# A helical minibinder on an arginine-rich face of CK501_12195

The surface covered by the binder lay along one helix of the UPF0102 protein CK501_12195, from Halomonadaceae, and extended onto a nearby strand and loop. It was rich in arginine, with aromatic rings exposed among the charges. The structures and effects described here are all model-based predictions, untested by experiment.

Target sequence: MDTRSQGRHAETAGADYLESRGLRILERNFNCRAGEIDLIGHDGESLVFIEVRARQEDALVDGATSVDERKRRKLIRAARFYLHRNGLNDCFCRFDMLAVTITREHHYEFEWITNAFDATP

Starting binder: LDLEEATRRMKEIVPKRPKPLAEYAEQIFRAFLEFVAQPGKTKAELLQYVADSQTFAKNEFAEIAEEDGSLKDSVAALIADIDDYFSAASKQLN

In silico complex, binder last:
Amino acid sequence: MDTRSQGRHAETAGADYLESRGLRILERNFNCRAGEIDLIGHDGESLVFIEVRARQEDALVDGATSVDERKRRKLIRAARFYLHRNGLNDCFCRFDMLAVTITREHHYEFEWITNAFDATP
Amino acid sequence: LDLEEATRRMKEIVPKRPKPLAEYAEQIFRAFLEFVAQPGKTKAELLQYVADSQTFAKNEFAEIAEEDGSLKDSVAALIADIDDYFSAASKQLN
Repeated sequence: MDTRSQGRHAETAGADYLESRGLRILERNFNCRAGEIDLIGHDGESLVFIEVRARQEDALVDGATSVDERKRRKLIRAARFYLHRNGLNDCFCRFDMLAVTITREHHYEFEWITNAFDATP
Repeated sequence: LDLEEATRRMKEIVPKRPKPLAEYAEQIFRAFLEFVAQPGKTKAELLQYVADSQTFAKNEFAEIAEEDGSLKDSVAALIADIDDYFSAASKQLN
């Protein structure tokens, strides 16, 4: 399985996990010139912008909250454009991360980190 | 609102700018044009979206100029065009 196919499978599995945990998925793979958002959903109270991070089980990096500053800025910009385009400027929103660990048995383990970084779009 | 005129003005503004500014400006203008083309919008809703679009665009490009100082002059010129664009749209709606 190549890296692009593995990434798409992880994002699909991640979206299914989030829905099973009560997130209503509104959009996948949102792109604009300013940046991109892997998943956009609603938890009943807030609009949630989600970065999906996949890693192999053998990776020695802790799955917690490691989003570099450049990627964070692009995510925040893409969220601003989404809110503006859809007329949602007054919605409560937050930024989450979904850490996806791909096991040797080709299973997924998920860690949903709410409010993964503090930002207002 | 004269959508053909607004589209023509966008096409005059966008190519004057470096590619990263031009591409984002076009996305912002097209989002505006799509909103105002929707049936059933009141005059008040249209005027609010003109104001929101102008503010949004200016804030986005100001931040880009802060991050990349080499774009400051191009951003200043683009913001002037953005102000003229949305001022004209507002006048048309009043």

Binder helix 2 lay against target Cys32, Arg33, Ala34, Phe81 and Arg85, while helix 3 followed the target helix from Arg73 to His84. Each variant was made from, and compared with, the best design up to that point, called the parent sequence.

## Helix 3 along the target helix

Glu60Arg reversed the charge of a binder residue that formed a salt bridge with target Arg80. The variant ranked lower and was set aside. Arg60 placed a positive charge close to Arg80, probably turning attraction into repulsion. Binder Glu63 also lost its bridge to target Arg77, and binder Ile28 its contact with target Phe81.

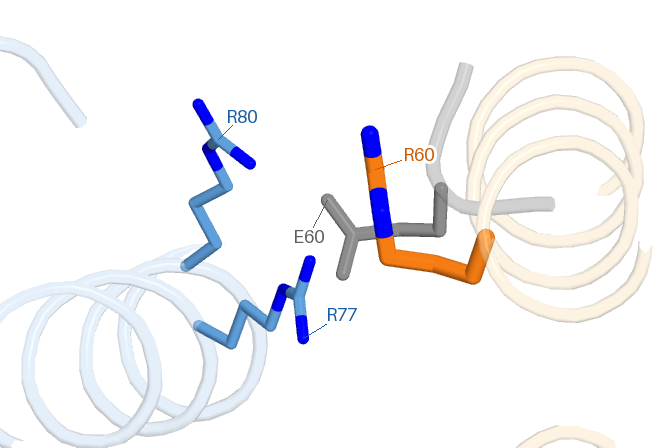
Binder Glu60Arg with target Arg77 and Arg80; close-ups show the old side chain in gray, the new one in orange and target residues in blue. The close-ups each come from a single predicted structure, whose polar contacts are dashed; the text goes by what most predictions agree on, which may be fewer bonds.

Tyr49His + Phe56Leu changed two rings on helix 3. Tyr49 had packed against and hydrogen-bonded to target His84, and Phe56 had rested on target Arg80, Phe81 and His84. Predicted binding was much weaker, so the parent sequence stayed. No reliable binding geometry emerged. Loss of aromatic surface was a plausible cause, but the two mutations could not be separated.

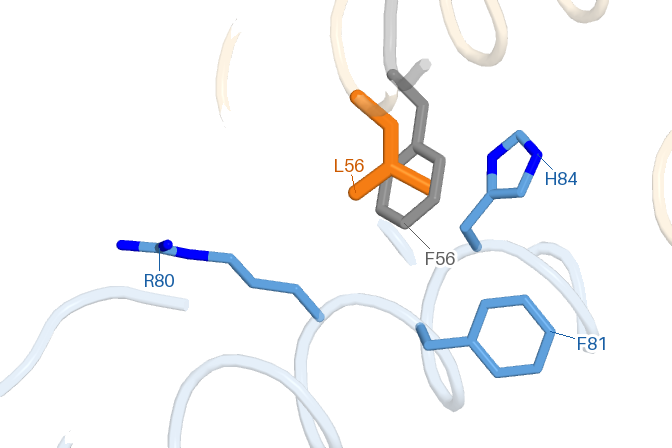
Binder Phe56Leu with target Arg80, Phe81 and His84.

Leu46Lys + Tyr49Arg replaced a leucine with no persistent target contact and the same tyrosine beside target His84. This variant ranked higher and became the parent sequence. Lys46 found no lasting partner, Arg49 only grazed target His84 and Arg85, and binder Tyr24 came away from target Arg33. The contacts did not explain the gain.

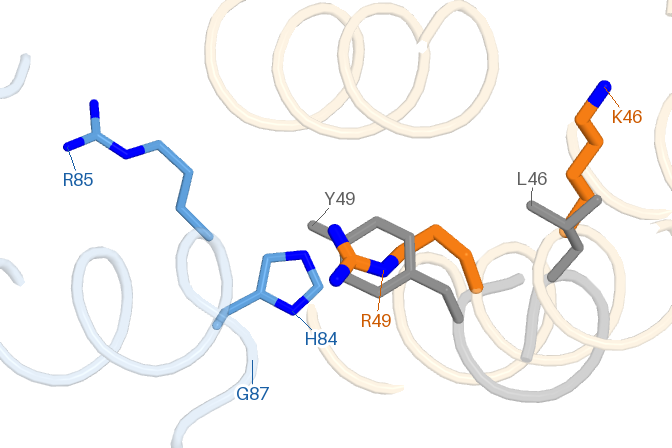
Binder Leu46Lys + Tyr49Arg with target His84, Arg85 and Gly87.

## Around target Phe81

In Ala31Pro + Ser53Gln, the helix 2 alanine had sat against target Phe81, and the helix 3 serine had brushed target His84. The pair was predicted to destabilize the complex severely and was dropped. The binder could not be placed with confidence. Proline lacks the backbone NH used in helical hydrogen bonding and may have distorted helix 2, though the longer glutamine could also have interfered.

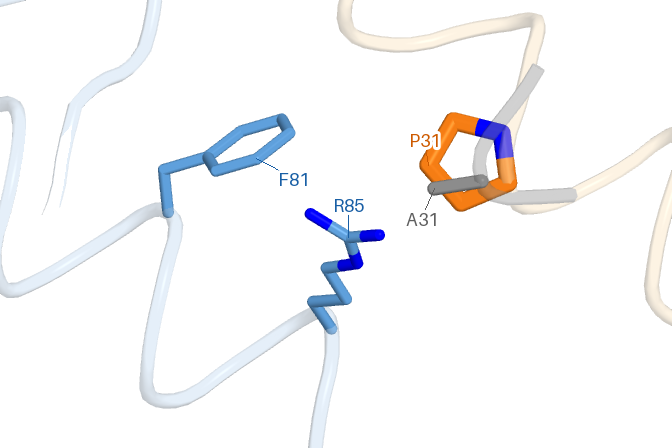
Binder Ala31Pro with target Phe81 and Arg85.

Tyr24Trp enlarged a helix 2 ring that, in this parent sequence, touched target Ala34, Arg77 and Phe81. Predicted binding was stronger, and the mutation was carried forward. Trp24 covered target Cys32, Arg33, Ala34 and Phe81, although binder Ile28 lost its contact with Phe81. The broader indole probably spanned the space between the target's loop and helix more fully.

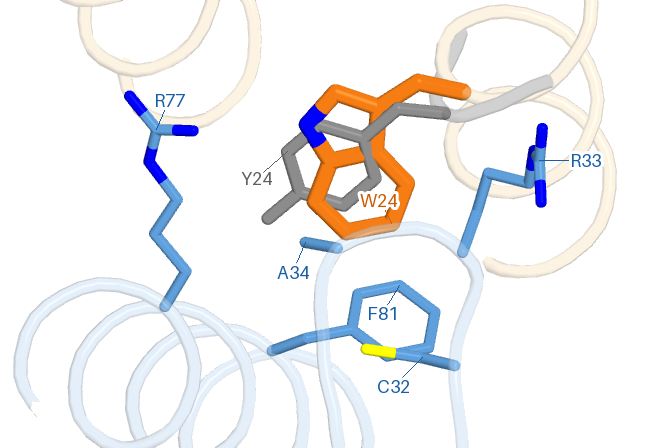
Binder Tyr24Trp with target Cys32, Arg33, Ala34, Arg77 and Phe81.

Phe56Asp + Glu67Lys altered the ring lying on target Arg80, Phe81 and His84, together with a glutamate salt-bridged to target Arg73 and Arg77. The variant ranked far lower and was discarded. Its position on the target was uncertain. Stripping out a nonpolar contact and setting a lysine opposite arginines could each have contributed.

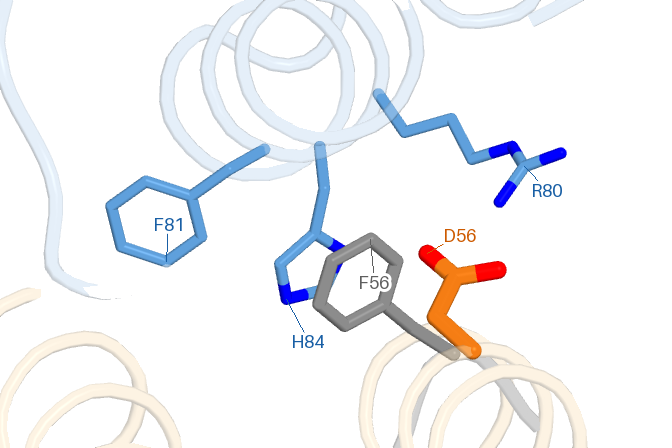
Binder Phe56Asp, overlaid on the earlier design's pose, with target Arg80, Phe81 and His84.

## Target His84 and the binder's periphery

Pro20Glu + Arg49Phe exchanged a helix 2 proline that had no regular target contact and an arginine that by now hydrogen-bonded to the backbone of target His84. The ranking hardly moved, and the parent sequence was retained. Phe49 packed against His84, and binder Ser53 gained a hydrogen bond to it. These contacts may have offset the lost backbone bond.

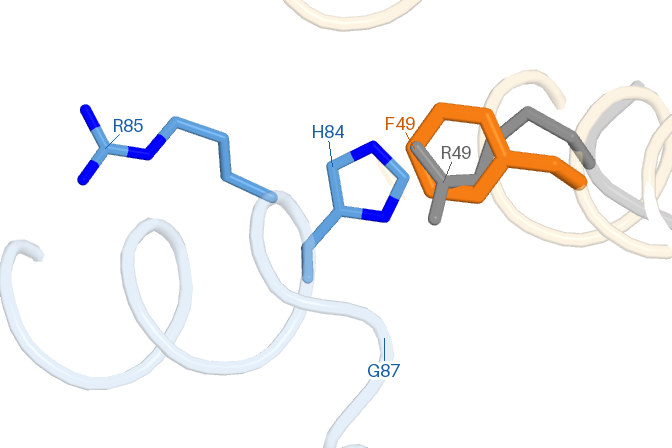
Binder Arg49Phe with target His84, Arg85 and Gly87.

Ser53Tyr + Ile64Trp put large rings at two helix 3 positions that had lightly touched target His84 and Arg77, respectively. The mutations were predicted to impair binding greatly and were not kept. Tyr53 nevertheless lay against His84 and hydrogen-bonded to the backbone of target His84 and Arg85, while Trp64 skimmed target Arg33 and Arg77. These contacts left the loss unexplained.

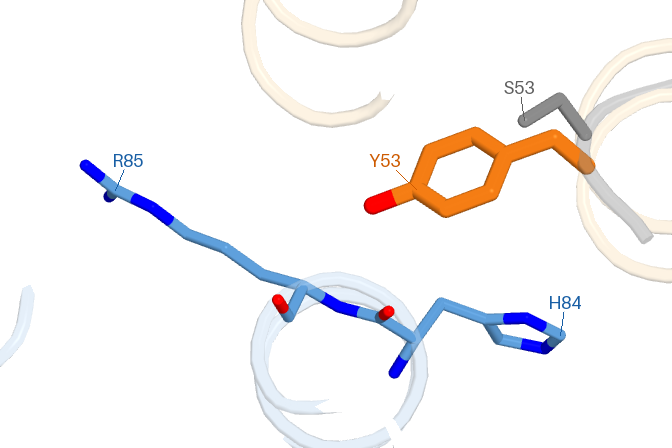
Binder Ser53Tyr with target His84 and Arg85.

Ala6Met + Pro20Glu changed positions in helices 1 and 2, neither in sustained contact with the target. Predicted binding was about the same, and the parent sequence stood. The new side chains did not engage the target either, which probably accounted for the lack of effect.

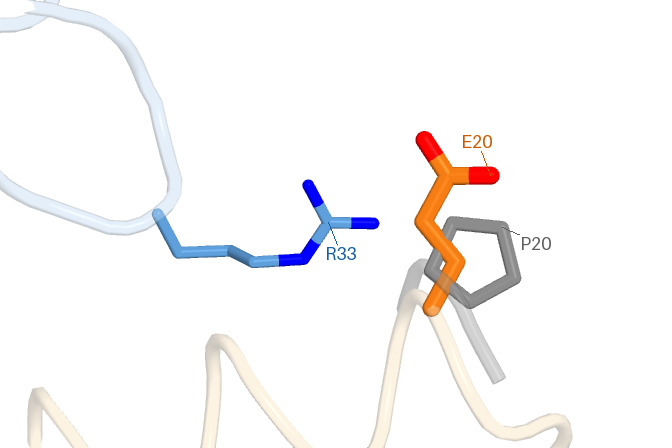
Binder Pro20Glu with target Arg33.

## The stretch from target Arg77 to His84

Arg49Ala + Glu63Asn replaced the binder's hydrogen-bond donor to the backbone of target His84 and a glutamate that bridged target Arg77 and Arg80. The variant ranked far below the parent sequence and went no further. Neither new residue kept a stable target contact, and binder Glu60 lost its bridge to Arg80 as well. Weakened charge pairing was a likely cause, possibly compounded by the short side chain at position 49.

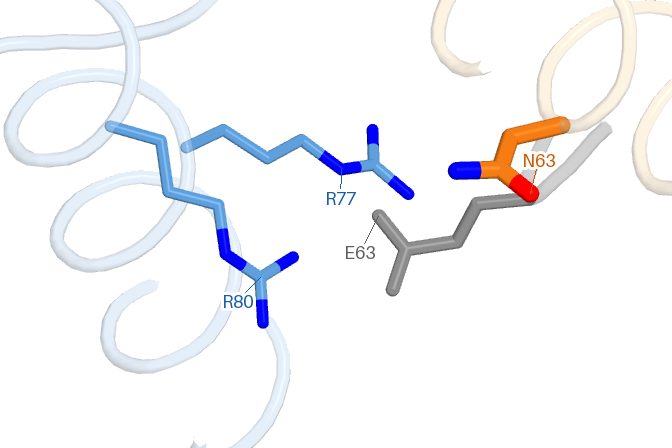
Binder Glu63Asn with target Arg77 and Arg80.

Asp52Tyr + Glu60Gln neutralized two helix 3 acids, the first in glancing contact with target His84 and the second paired with target Arg80. A large destabilization of the complex was predicted, and both mutations were dropped. There was no dependable pose to inspect. Glutamine can hydrogen-bond but cannot form a salt bridge, which may have mattered, as may the bulk of Tyr52.

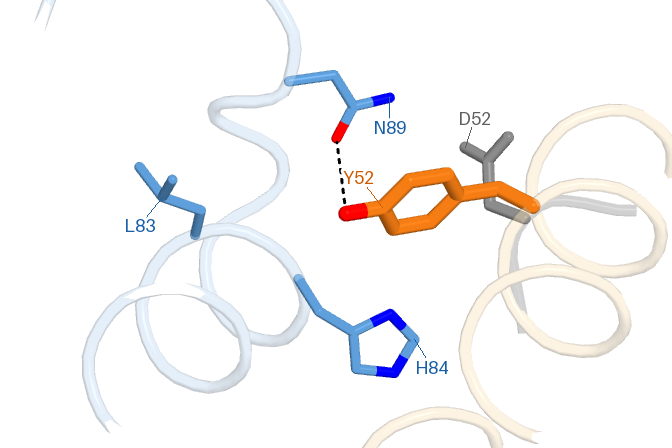
Binder Asp52Tyr with target Leu83, His84 and Asn89.

Asp52Ala + Phe56Leu shortened the aspartate at the edge of target His84 and the phenylalanine on target Arg80, Phe81 and His84. Predicted binding weakened sharply, leaving the parent sequence in place. Leu56 reached only His84, Ala52 just brushed it, and binder Arg49 gained packing against it. Both variants containing Leu56 had fared badly, suggesting that its failure to cover Arg80 and Phe81 was costly, though it was never tried alone.

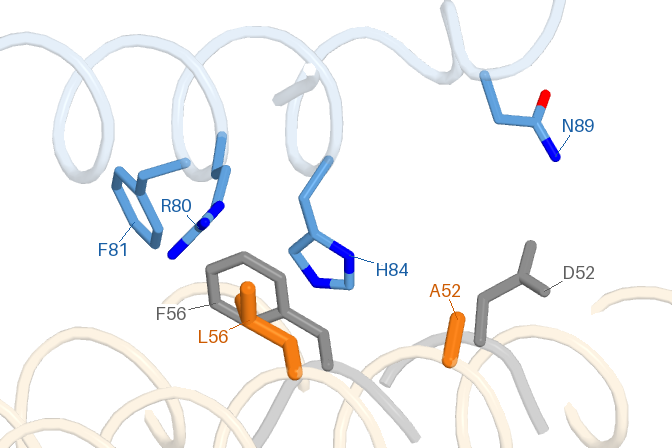
Binder Asp52Ala + Phe56Leu with target Arg80, Phe81, His84 and Asn89.

Phe56Ser + Ile64Asp substituted small polar residues for that same phenylalanine and for the isoleucine that grazed target Arg77. This variant ranked much lower and was rejected. It gave no well-defined complex. Serine probably left the patch formed by target Arg80, Phe81 and His84 uncovered, and the separate effect of Asp64 remained unknown.

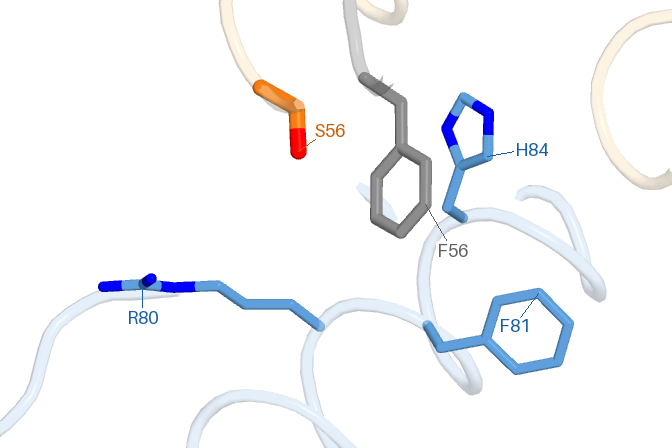
Binder Phe56Ser with target Arg80, Phe81 and His84.

## Helix 2 and the target's Arg33 loop

Gln27Trp + Phe56His involved both contacting helices. Gln27 had nestled against target Cys32, Arg33 and Phe81 and hydrogen-bonded to the Arg33 backbone, while Phe56 had covered target Arg80, Phe81 and His84. The pair was predicted to impair binding severely and was not adopted. The binder's placement was unresolved. Tryptophan may have been too large for the glutamine's site, and histidine offered a smaller, more polar ring than phenylalanine.

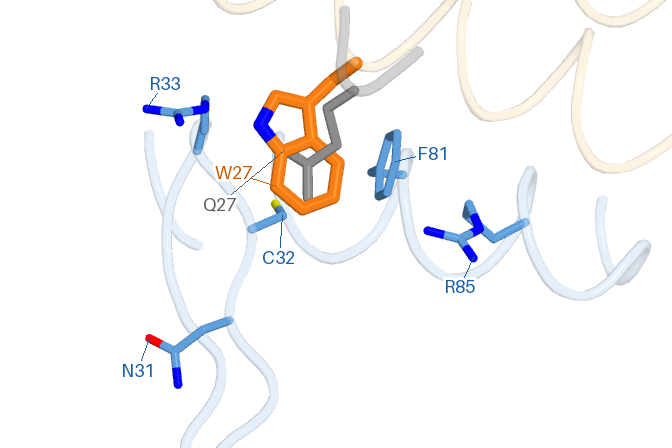
Binder Gln27Trp with target Asn31, Cys32, Arg33, Phe81 and Arg85.

Trp24Arg + Gln27Glu introduced charges in place of that glutamine and of the indole lying across target Cys32, Arg33, Ala34 and Phe81. The variant ranked about level with the parent sequence, which was kept. Glu27, similar in shape to glutamine, preserved the packing and the backbone hydrogen bond. Arg24 held on to Arg33 and Ala34 but approached the like charge of target Arg77. An added acid on this basic surface may have balanced the loss of the indole.

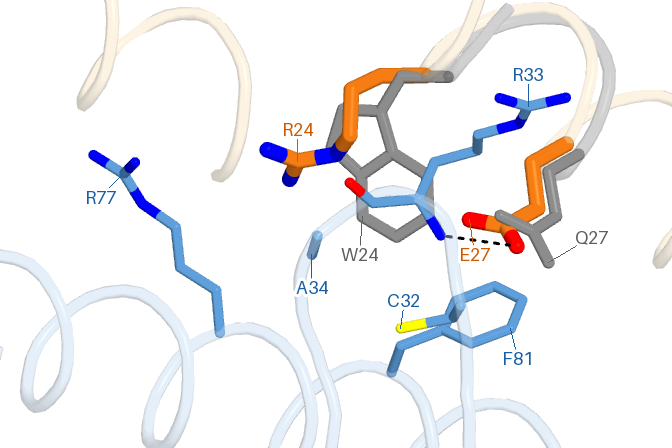
Binder Trp24Arg + Gln27Glu with target Cys32, Arg33, Ala34, Arg77 and Phe81.

Lys19Ala trimmed a helix 2 lysine that had no consistent partner on the target. Predicted binding was essentially unchanged, and the mutation was not carried forward. Ala19 had no partner either, so the charge removed was probably too distant to matter.

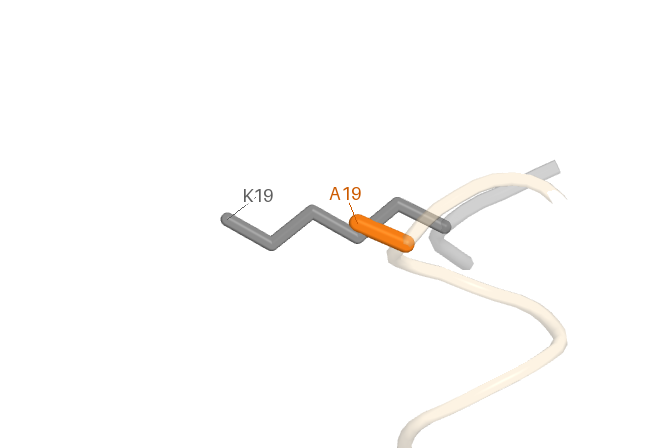
Binder Lys19Ala, with no target residue near enough to be drawn.

## Either side of target Arg80

Arg49His + Phe56Tyr changed the arginine bonded to the backbone of target His84 and the ring on target Arg80, Phe81 and His84. The pair was predicted to stabilize the complex and entered the parent sequence. His49 kept the backbone bond and also packed against His84, while Tyr56 retained the phenylalanine's contacts. Binder Ile28 gained packing with Phe81 and His84, and a hydrogen bond from its own backbone to His84. A closer fit around His84 probably helped, though neither mutation could be credited alone. His49 had earlier fared badly alongside Leu56, which cast further suspicion on the leucine.

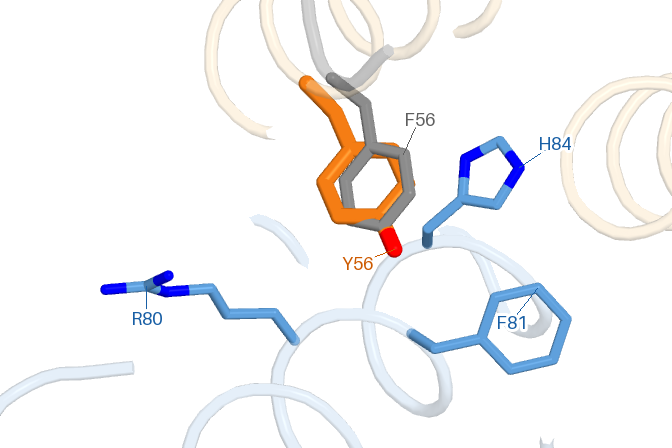
Binder Phe56Tyr with target Arg80, Phe81 and His84.

Glu60Ser + Glu63Leu replaced the glutamate paired with target Arg80 and the one shared between target Arg77 and Arg80. Predicted binding was far weaker, and the parent sequence was left as it was. No trustworthy pose was obtained. Loss of the salt bridges was the likeliest reason, in keeping with the other variants that removed either acid.

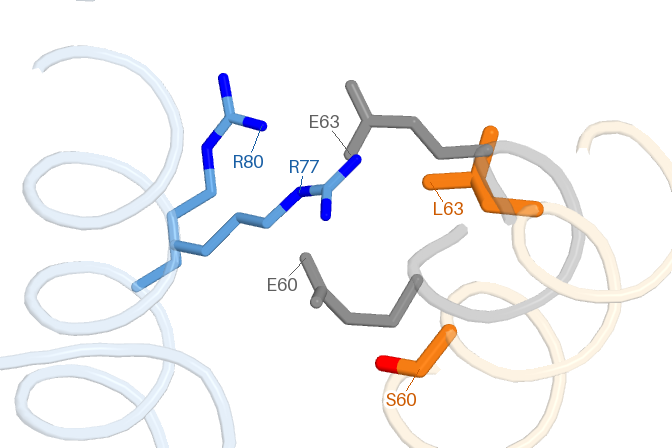
Binder Glu60Ser + Glu63Leu with target Arg77 and Arg80.

## The whole interface

The best design carried Tyr24Trp + Leu46Lys + Tyr49His + Phe56Tyr relative to the starting binder. It ranked far higher than the start, and its interface was predicted with confidence.

Final binder: LDLEEATRRMKEIVPKRPKPLAEWAEQIFRAFLEFVAQPGKTKAEKLQHVADSQTYAKNEFAEIAEEDGSLKDSVAALIADIDDYFSAASKQLN

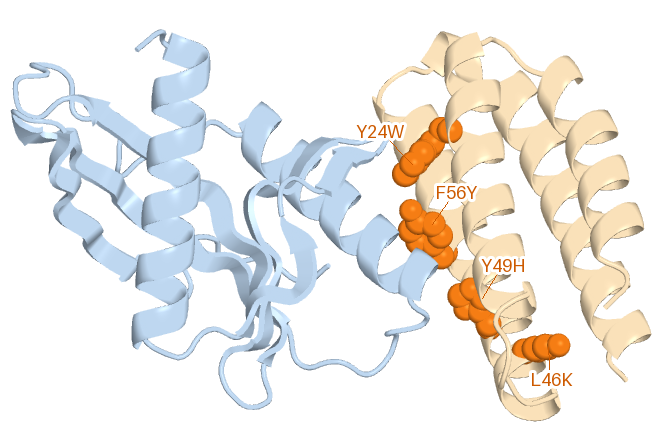
The final complex, with the target in pale blue, the binder in pale orange and side chains that differ from the start as orange spheres.

The predictions favored a binder that laid aromatic rings around target Phe81 and met the nearby arginines with acids. On helix 2, tryptophan was preferred to tyrosine at position 24, the only gain traced to a single mutation, although arginine was tolerated there alongside Glu27. Glutamine or glutamate at position 27 bonded to the backbone of target Arg33, and binder Ile28 and Ala31 added nonpolar contact with Phe81. Binder Glu23, never varied, paired with Arg33.

On helix 3, the predictions favored phenylalanine or tyrosine at position 56, spanning target Arg80, Phe81 and His84. Position 49 accepted several side chains able to reach His84, with histidine in the best design. Binder Glu60, Glu63 and Glu67 formed an acidic row facing target Arg80 and Arg77, whereas mutations at binder positions 6, 19 and 20 appeared to matter little.

The changes to avoid, inferred mostly from paired mutations, were removing or reversing those helix 3 charges, shrinking the side chain at position 56, putting proline at position 31, and adding bulk at positions 27, 52, 53 or 64.